# Side-chain requirements of a nanobody directed at Leucobacter glutaredoxin

The site considered here, on a glutaredoxin from Leucobacter, mixes hydrophobic side chains with charged and polar ones across helices and loops. A binder must cover the nonpolar surface while leaving the polar groups either paired or exposed to water. The binder is a 125-residue nanobody, numbered sequentially along its chain rather than by an antibody scheme. All structures and outcomes below are computed, and none comes from a binding measurement.

Target sequence: MPTQQITIFTAGPSCIQCRLTEKLLSSLGFAYELRPADALSDELRAQAMALGAVIQAPLVLVRDASGELAQAWGGYRPDLIDVLAGERMLAA

Starting nanobody: QVQLQESGGGLVQPGGSLRLSCAASGLTSPPNVWGWFRQAPGKEREFVAMIDLIVDSTDYADSVKGRFTISRDNGKNTVYLQMDSLKPEDTAVYYCAAFQVGRGPFDPPVPEPSWGQGTQVTVSS

Here is the predicted structure of the unmutated complex.
Amino acid sequence: MPTQQITIFTAGPSCIQCRLTEKLLSSLGFAYELRPADALSDELRAQAMALGAVIQAPLVLVRDASGELAQAWGGYRPDLIDVLAGERMLAA
Amino acid sequence: QVQLQESGGGLVQPGGSLRLSCAASGLTSPPNVWGWFRQAPGKEREFVAMIDLIVDSTDYADSVKGRFTISRDNGKNTVYLQMDSLKPEDTAVYYCAAFQVGRGPFDPPVPEPSWGQGTQVTVSS
Repeated sequence: MPTQQITIFTAGPSCIQCRLTEKLLSSLGFAYELRPADALSDELRAQAMALGAVIQAPLVLVRDASGELAQAWGGYRPDLIDVLAGERMLAA
Repeated sequence: QVQLQESGGGLVQPGGSLRLSCAASGLTSPPNVWGWFRQAPGKEREFVAMIDLIVDSTDYADSVKGRFTISRDNGKNTVYLQMDSLKPEDTAVYYCAAFQVGRGPFDPPVPEPSWGQGTQVTVSS
């Protein structure tokens, strides 16, 4: 199983897209780190934008096993989460 | 462009039950995520419950877990909020929200939710 690192920058418990993202990742057995959206550094914001992310809550960052930022997106993206789950199964 | 109409609010005694409905119209595609929010006078609007039809899941605020149930009308653009064991703290205007979540690299960013006009729920002790 590949070791991925997922970080979610959340706008808090009233953020509907954040709640959906956290619930889907948890239900699929993904571990993730939660951080407040206001802790997002200018460097990480720029890196996420360079990967094509729209900066909106939740901002989800996926790092590969080497620690390199491999994917980033904003908002609730069940399509992208489903791809992550499929990749995990294939790498078993 | 989605128009939402909440109904089913009213006055009830503590421990009572109400069932709220939210009907959607003006659709070209049905919403795939629905939610209920509430706002008491002088407070911020807060999350109550949601249903995600993409992955078939539900979620609830901690304050309502075990008492409220969100559900969907089969084959129709209507969702419900069953509210049991009501408390005075549940007094608020309840709003329905609906989303159409996009699913591809070329889809636009997720739009802001559509909101209904609200229905008053009053739990009087």

On the target, Ile16, Gln17, Arg19, Leu20, Lys23 and Leu24 form a helical face, flanked by Tyr76, Arg77, Pro78 and Asp79. Each variant is compared with its parent, the best design up to that point.

## CDR2 and the polar groups of the site

D59A combined with R103Y is disfavored by the calculation. In the parent, binder Asp59 forms a salt bridge with target Arg19 and lies against Lys23, while Arg103 in CDR3 only grazes target Asp79. The variant cannot be placed reliably on the target. Alanine cannot pair with arginine, so loss of the salt bridge is a plausible cause, but the effect cannot be separated from that of removing the positive charge near Asp79.

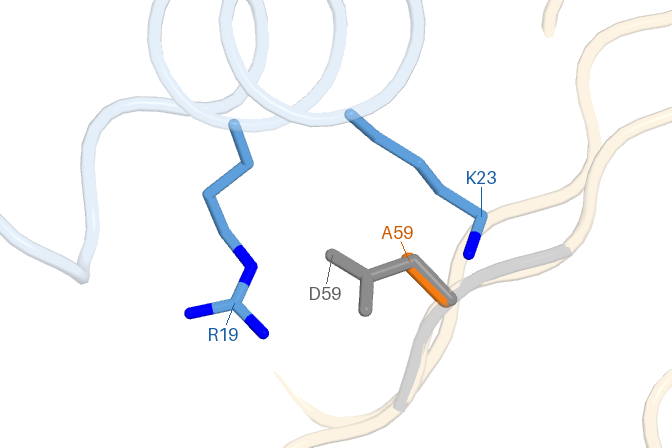
D59A is shown near target Arg19 and Lys23, with the variant laid onto the parent's pose; in the close-ups the old side chain is gray, the new one orange and target residues blue. In every panel, a dashed line is a polar contact in that particular model; the text counts only contacts that most of the models share.

The single replacement D52N is expected to reduce affinity. Binder Asp52 rests against target Leu20 and Tyr76 and hydrogen-bonds to the tyrosine, whereas the asparagine variant has no dependable binding geometry. The two side chains are nearly the same size, which suggests that the carboxylate itself matters, perhaps as a stronger hydrogen-bond acceptor than the neutral amide.

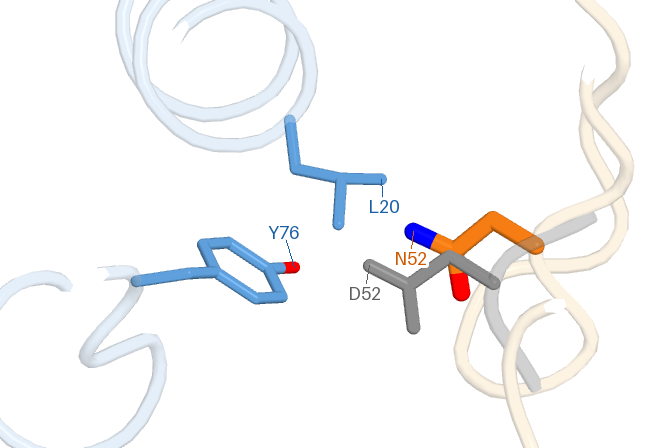
D52N is shown with target Leu20 and Tyr76.

With I54V, the modelled interaction is essentially unchanged. Both isoleucine and valine at this CDR2 position contact target Pro78. The shorter branched side chain still reaches the proline ring, so the extra carbon appears dispensable. The parent is retained.

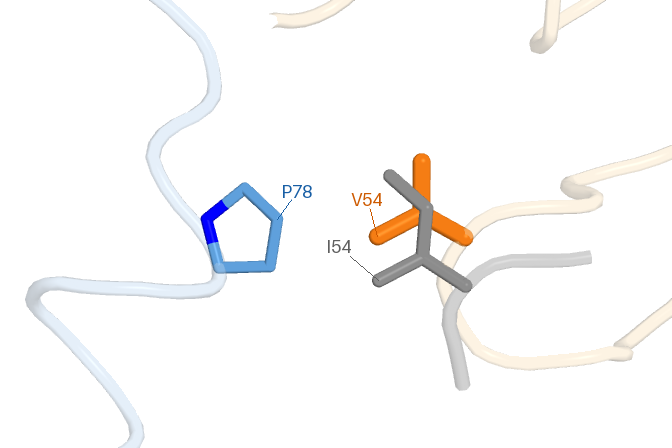
I54V is shown beside target Pro78.

## CDR3 near target Arg77 and Asp79

Exchanging neighboring residues through G104P and P105G has a neutral predicted effect. In the parent, binder Gly104 brushes target Arg77 and Asp79, and Pro105 brushes Arg77. The new Pro104 sits against Asp79, while Gly105 has no persistent partner. Elsewhere, binder Met50 gains contact with target Lys23, but Val101 leaves Tyr76 and Pro78. Gains and losses may offset each other, and the pair is not kept.

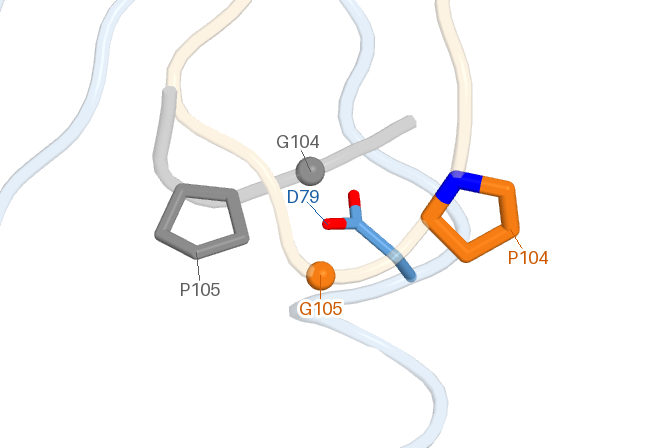
G104P and P105G are shown with target Asp79, the old binder laid onto the new pose.

G102L likewise performs on a par with the parent in silico. Binder Gly102 makes only marginal contact with target Asp79, and leucine establishes no lasting contact. A hydrophobic side chain presumably offers little when it has no surface to cover.

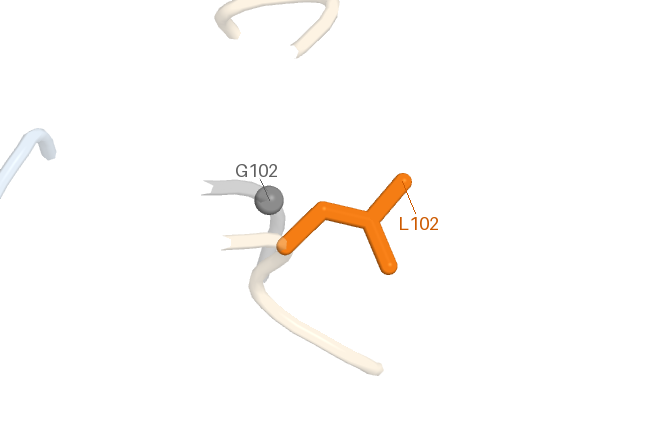
G102L is shown with no target residue close enough to be drawn.

## Binder residues facing the helix around Ile16 and Leu20

M50A is strongly favored by the calculation. Met50 in CDR2 contacts target Ile16 and Leu20, whereas alanine keeps only Ile16. At the same time, framework Phe47 gains a backbone hydrogen bond with target Ser14. One interpretation is that the long methionine crowds the helix, and that a methyl group lets the surrounding binder surface settle more comfortably. This variant becomes the parent.

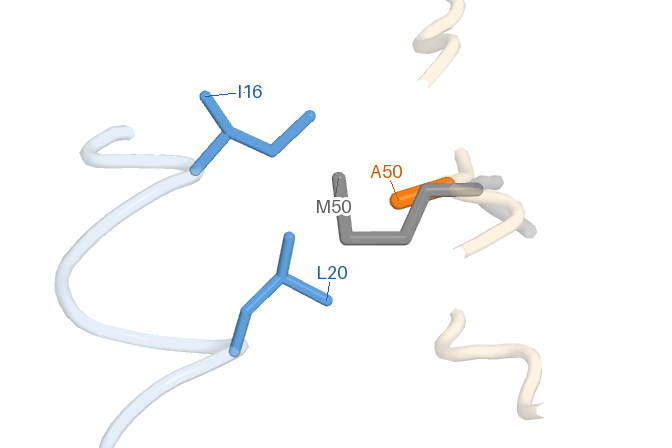
M50A is shown against target Ile16 and Leu20.

S57I leaves predicted affinity about where it was. Binder Ser57 scarcely reaches target Lys23, while isoleucine covers Leu20, Lys23 and Leu24, a suitable setting for a branched hydrocarbon. Binder Ala50 also gains Leu20, and Asp59 adds packing against Arg19. However, the Phe47 hydrogen bond to target Ser14 disappears, as does the contact of binder Ile54 with Pro78. The local gain seems to be paid for elsewhere, and the parent keeps serine.

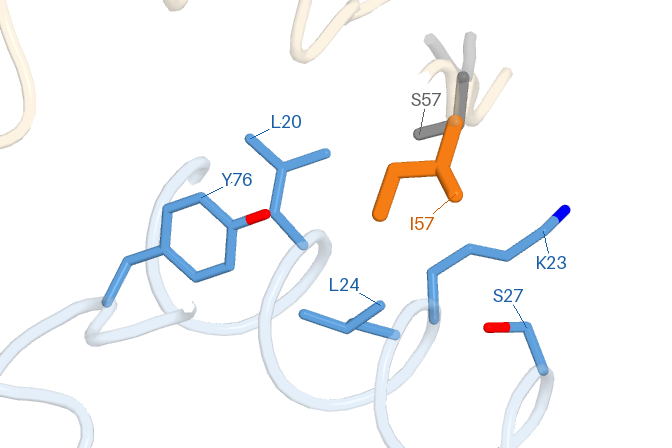
S57I is shown among target Leu20, Lys23, Leu24, Ser27 and Tyr76.

The modelled interaction gets weaker with F99W. Phe99 in CDR3 lies against target Ile16 and Gln17, but tryptophan retains only Ile16, and binder Val101 loses Pro78. The larger indole probably fits this space less well and displaces the adjoining part of the loop.

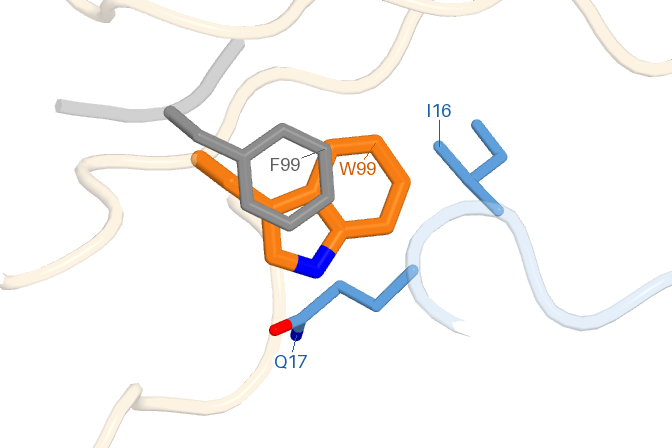
F99W is shown with target Ile16 and Gln17.

G35R together with D107N has a large negative predicted effect. Gly35 in CDR1 lies at the edge of contact with target Ile16, and Asp107 in CDR3 has no stable partner on the target. No credible complex emerges for the variant. Arginine would put a long, charged side chain next to hydrophobic Ile16 and near the like charge of Arg19. That makes G35R the likelier cause, although it is not tested alone.

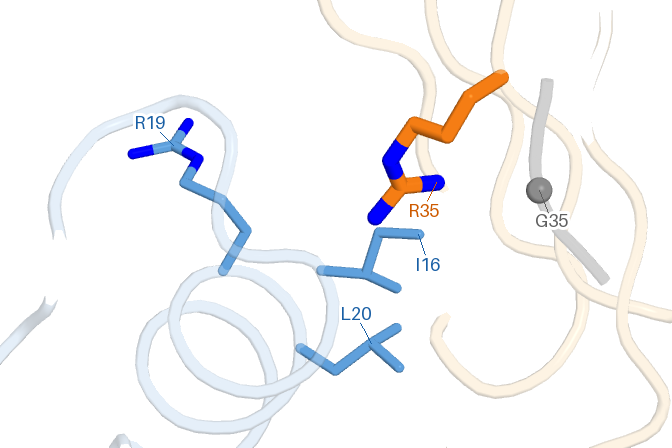
G35R is shown near target Ile16, Arg19 and Leu20.

## Combined replacements in CDR2 and CDR3

A variant carrying A50V, D52N, I54L and G102Y underperforms the parent by a wide margin in silico. In the parent, binder Ala50 contacts target Ile16, Asp52 hydrogen-bonds to Tyr76, Ile54 meets Pro78 and Gly102 skims Asp79. The variant's orientation on the target is uncertain, so its new contacts cannot be described. D52N is already disfavored alone in the starting design, and valine may add crowding at position 50, but the share of each replacement is unknown.

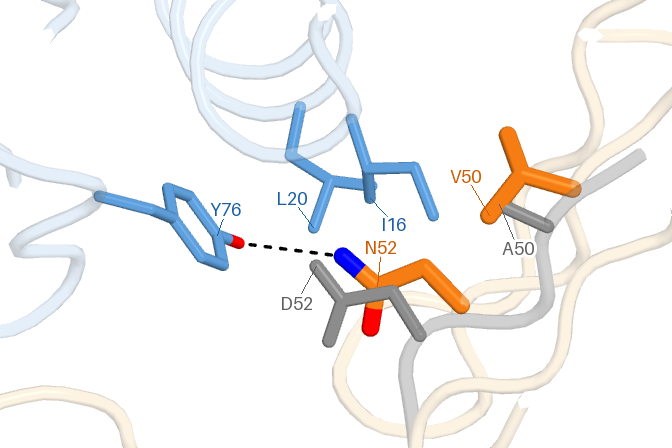
D52N and A50V are shown with target Ile16, Leu20 and Tyr76.

Pairing D52M with F99A is expected to reduce affinity sharply. Methionine lacks the carboxylate with which binder Asp52 engages target Tyr76, and alanine removes the ring that Phe99 lays against Ile16 and Gln17. The calculation finds no well-defined binding mode. Either loss could contribute, since the pair removes both a polar anchor and nonpolar coverage.

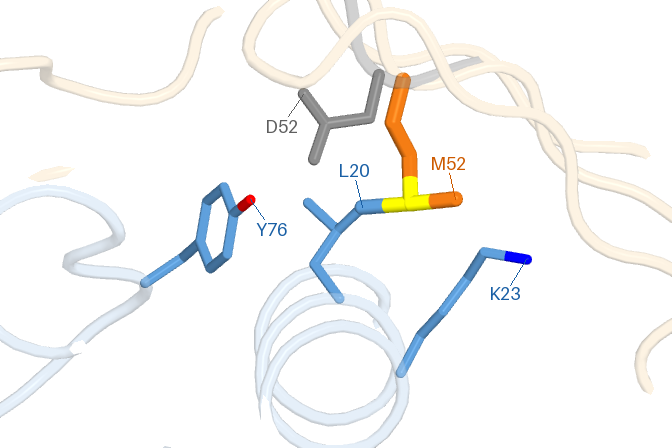
D52M is shown with target Leu20, Lys23 and Tyr76.

The set A50M, S57R, D107G and P109E is strongly disfavored by the calculation. In the parent, binder Ala50 meets target Ile16, Ser57 lightly touches Lys23, Asp107 makes no consistent contact, and Pro109 rests on the target's Val54. Again the variant cannot be positioned with confidence. Restoring methionine reverses the earlier gain at position 50, arginine brings a positive charge toward Lys23, and glutamate substitutes a charge for a nonpolar contact. Each is a reasonable liability, but this variant does not distinguish among them.

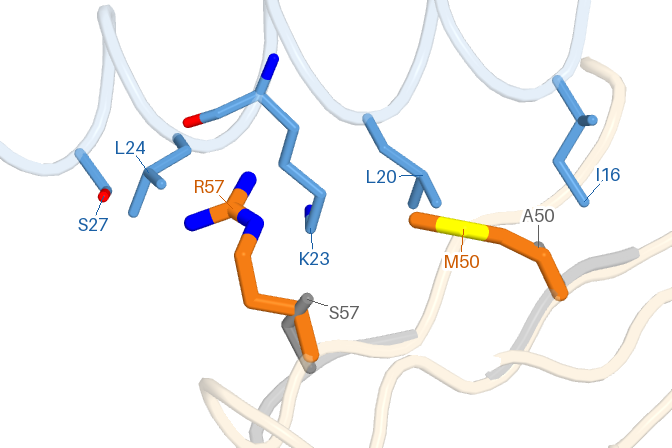
A50M and S57R are shown near target Ile16, Leu20, Lys23, Leu24 and Ser27, with the variant laid onto the parent's pose.

For A50F with V110S, the predicted effect is negative. Binder Phe50 contacts target Leu20 and Lys23 instead of Ile16. In CDR3, the packing of Val110 against target Gln17 gives way to a backbone hydrogen bond from Ser110. Binder Phe47 loses both its packing and its hydrogen bond with Ser14, and Thr58 loses a backbone hydrogen bond with Lys23. These losses would fit a bulky ring shifting the binder along the helix, though serine may also contribute.

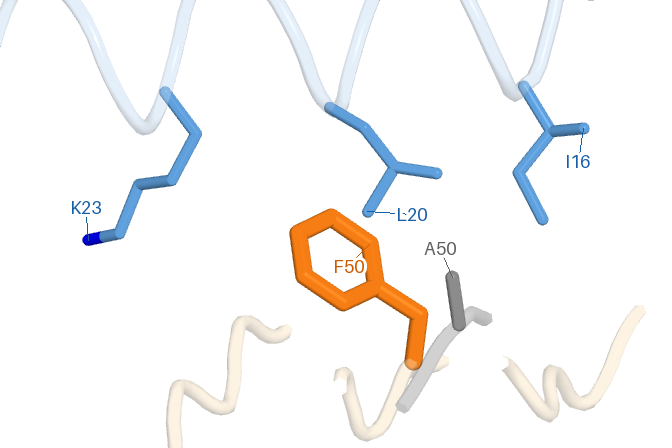
A50F is shown with target Ile16, Leu20 and Lys23.

## The central and distal parts of CDR3

P105E is neither favored nor disfavored by the calculation. Glutamate, like the binder's original proline, stays at the fringe of target Arg77 and Asp79. No salt bridge to the arginine appears, so a nearby opposite charge evidently does not guarantee a useful pair. The replacement is not adopted.

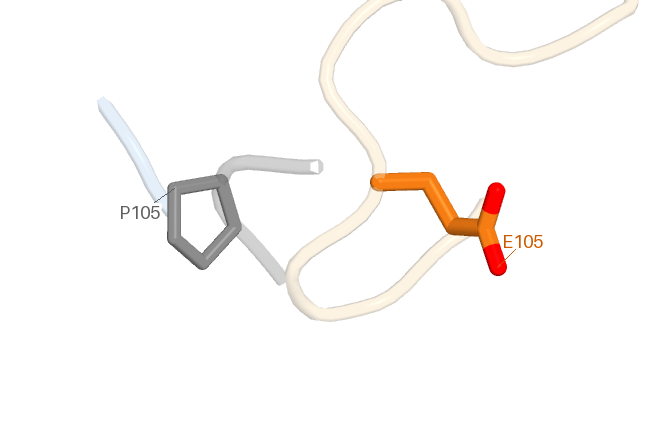
P105E is shown with the old binder laid onto the new pose and no target residue close enough to be drawn.

With F106H and V110P, the modelled interaction gets stronger. Neither phenylalanine nor histidine at binder position 106 engages the target persistently. At position 110, valine's packing against target Gln17 is replaced by a backbone hydrogen bond to that residue. Binder Pro109 moves from the target's Val54 to Gln17 and Gly75, while Val101 loses Pro78.

Serine at position 110 also makes the hydrogen bond, in a disfavored variant, so that bond alone does not ensure a gain. Proline may help by restricting the loop's conformation, but its effect is not isolated from that of His106. Both replacements pass into the new parent.

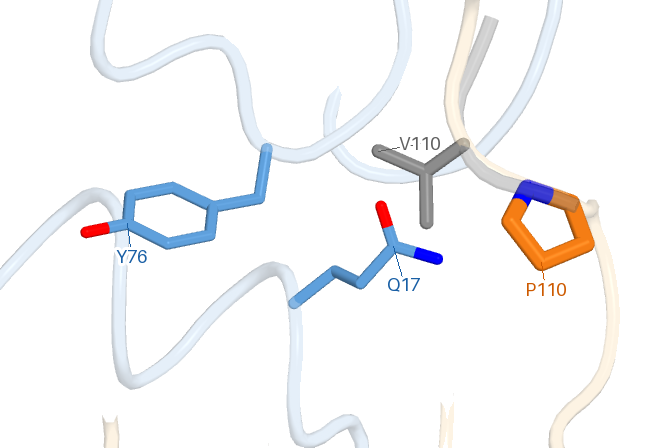
V110P is shown with target Gln17 and Tyr76.

## Positions 56 and 57 and the surface of CDR3

The combination D56R, S57I, Q100R and D107A is expected to enhance affinity. Binder positions 56, 100 and 107 have no sustained target contact before or after replacement. Ile57 again covers target Leu20, Lys23 and Leu24, where serine only grazes Lys23. Binder Ala50 gains Leu20, Val101 regains Pro78, and Val33 shifts from Leu20 to Tyr76. Meanwhile, binder Asp52 loses Leu20 and Ile54 loses Pro78.

S57I alone is neutral in an earlier parent, so the gain cannot simply be assigned to it. The other replacements make the binder more positive and might alter loop conformation or long-range electrostatics, but direct contacts do not reveal their role. All four are retained.

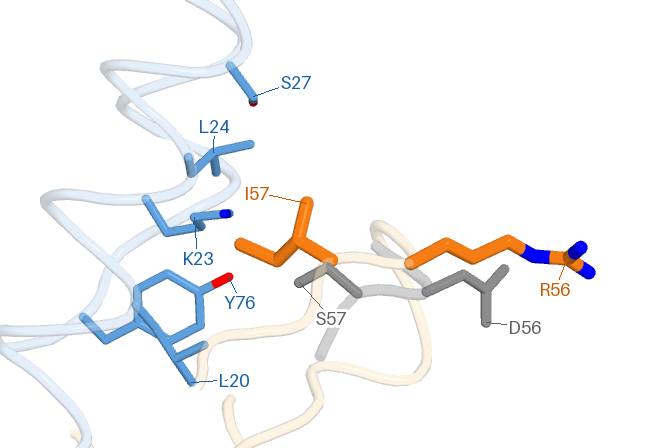
S57I and D56R are shown with target Leu20, Lys23, Leu24, Ser27 and Tyr76.

## The assembled interface

The best design overall carries M50A, D56R, S57I, Q100R, F106H, D107A and V110P. It greatly outperforms the starting nanobody in silico, and its interface is predicted with confidence.

Final nanobody: QVQLQESGGGLVQPGGSLRLSCAASGLTSPPNVWGWFRQAPGKEREFVAAIDLIVRITDYADSVKGRFTISRDNGKNTVYLQMDSLKPEDTAVYYCAAFRVGRGPHAPPPPEPSWGQGTQVTVSS

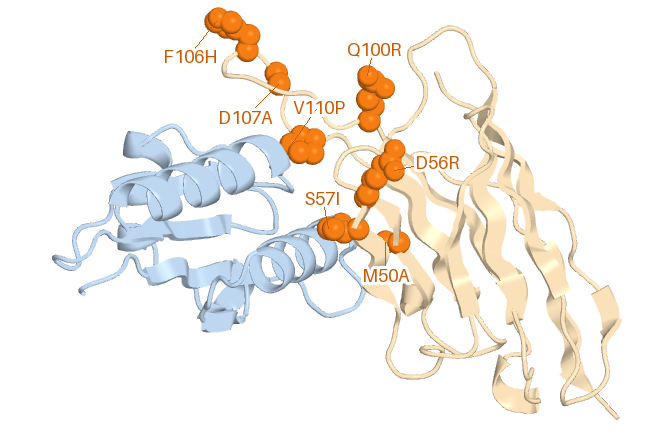
The whole final complex is shown with the target in pale blue, the binder in pale orange and the side chains that differ from the start as orange spheres.

The predictions favor nonpolar coverage of the target helix by side chains of suitable size. Binder Phe37, Ala50 and Phe99 surround target Ile16, while Val55 contacts Leu24 and Ile57 spans Leu20, Lys23 and Leu24. Alanine is preferred to methionine at position 50, the clearest isolated gain, and phenylalanine to tryptophan at position 99.

They also favor keeping the acidic anchors: binder Asp52 for its hydrogen bond to target Tyr76 and, on less direct evidence, Asp59 for its salt bridge with Arg19. A backbone hydrogen bond from binder Tyr60 also holds Arg19. In the final model, CDR3 completes the interface, with Val101 against target Pro78, Arg103 against Asp79 and the Gly104 backbone bonded to Arg77 and Asp79. Binder Pro109 again meets the target's Val54, while Pro110 lies against Gln17 and Gly75 and makes a backbone hydrogen bond with Gln56.

The calculations argue against bulk at binder position 50, loss of the carboxylate at 52, enlargement of the ring at 99 and, more tentatively, a large charged residue at 35. The replacements tested singly at positions 54, 102 and 105 are tolerated but bring no predicted benefit.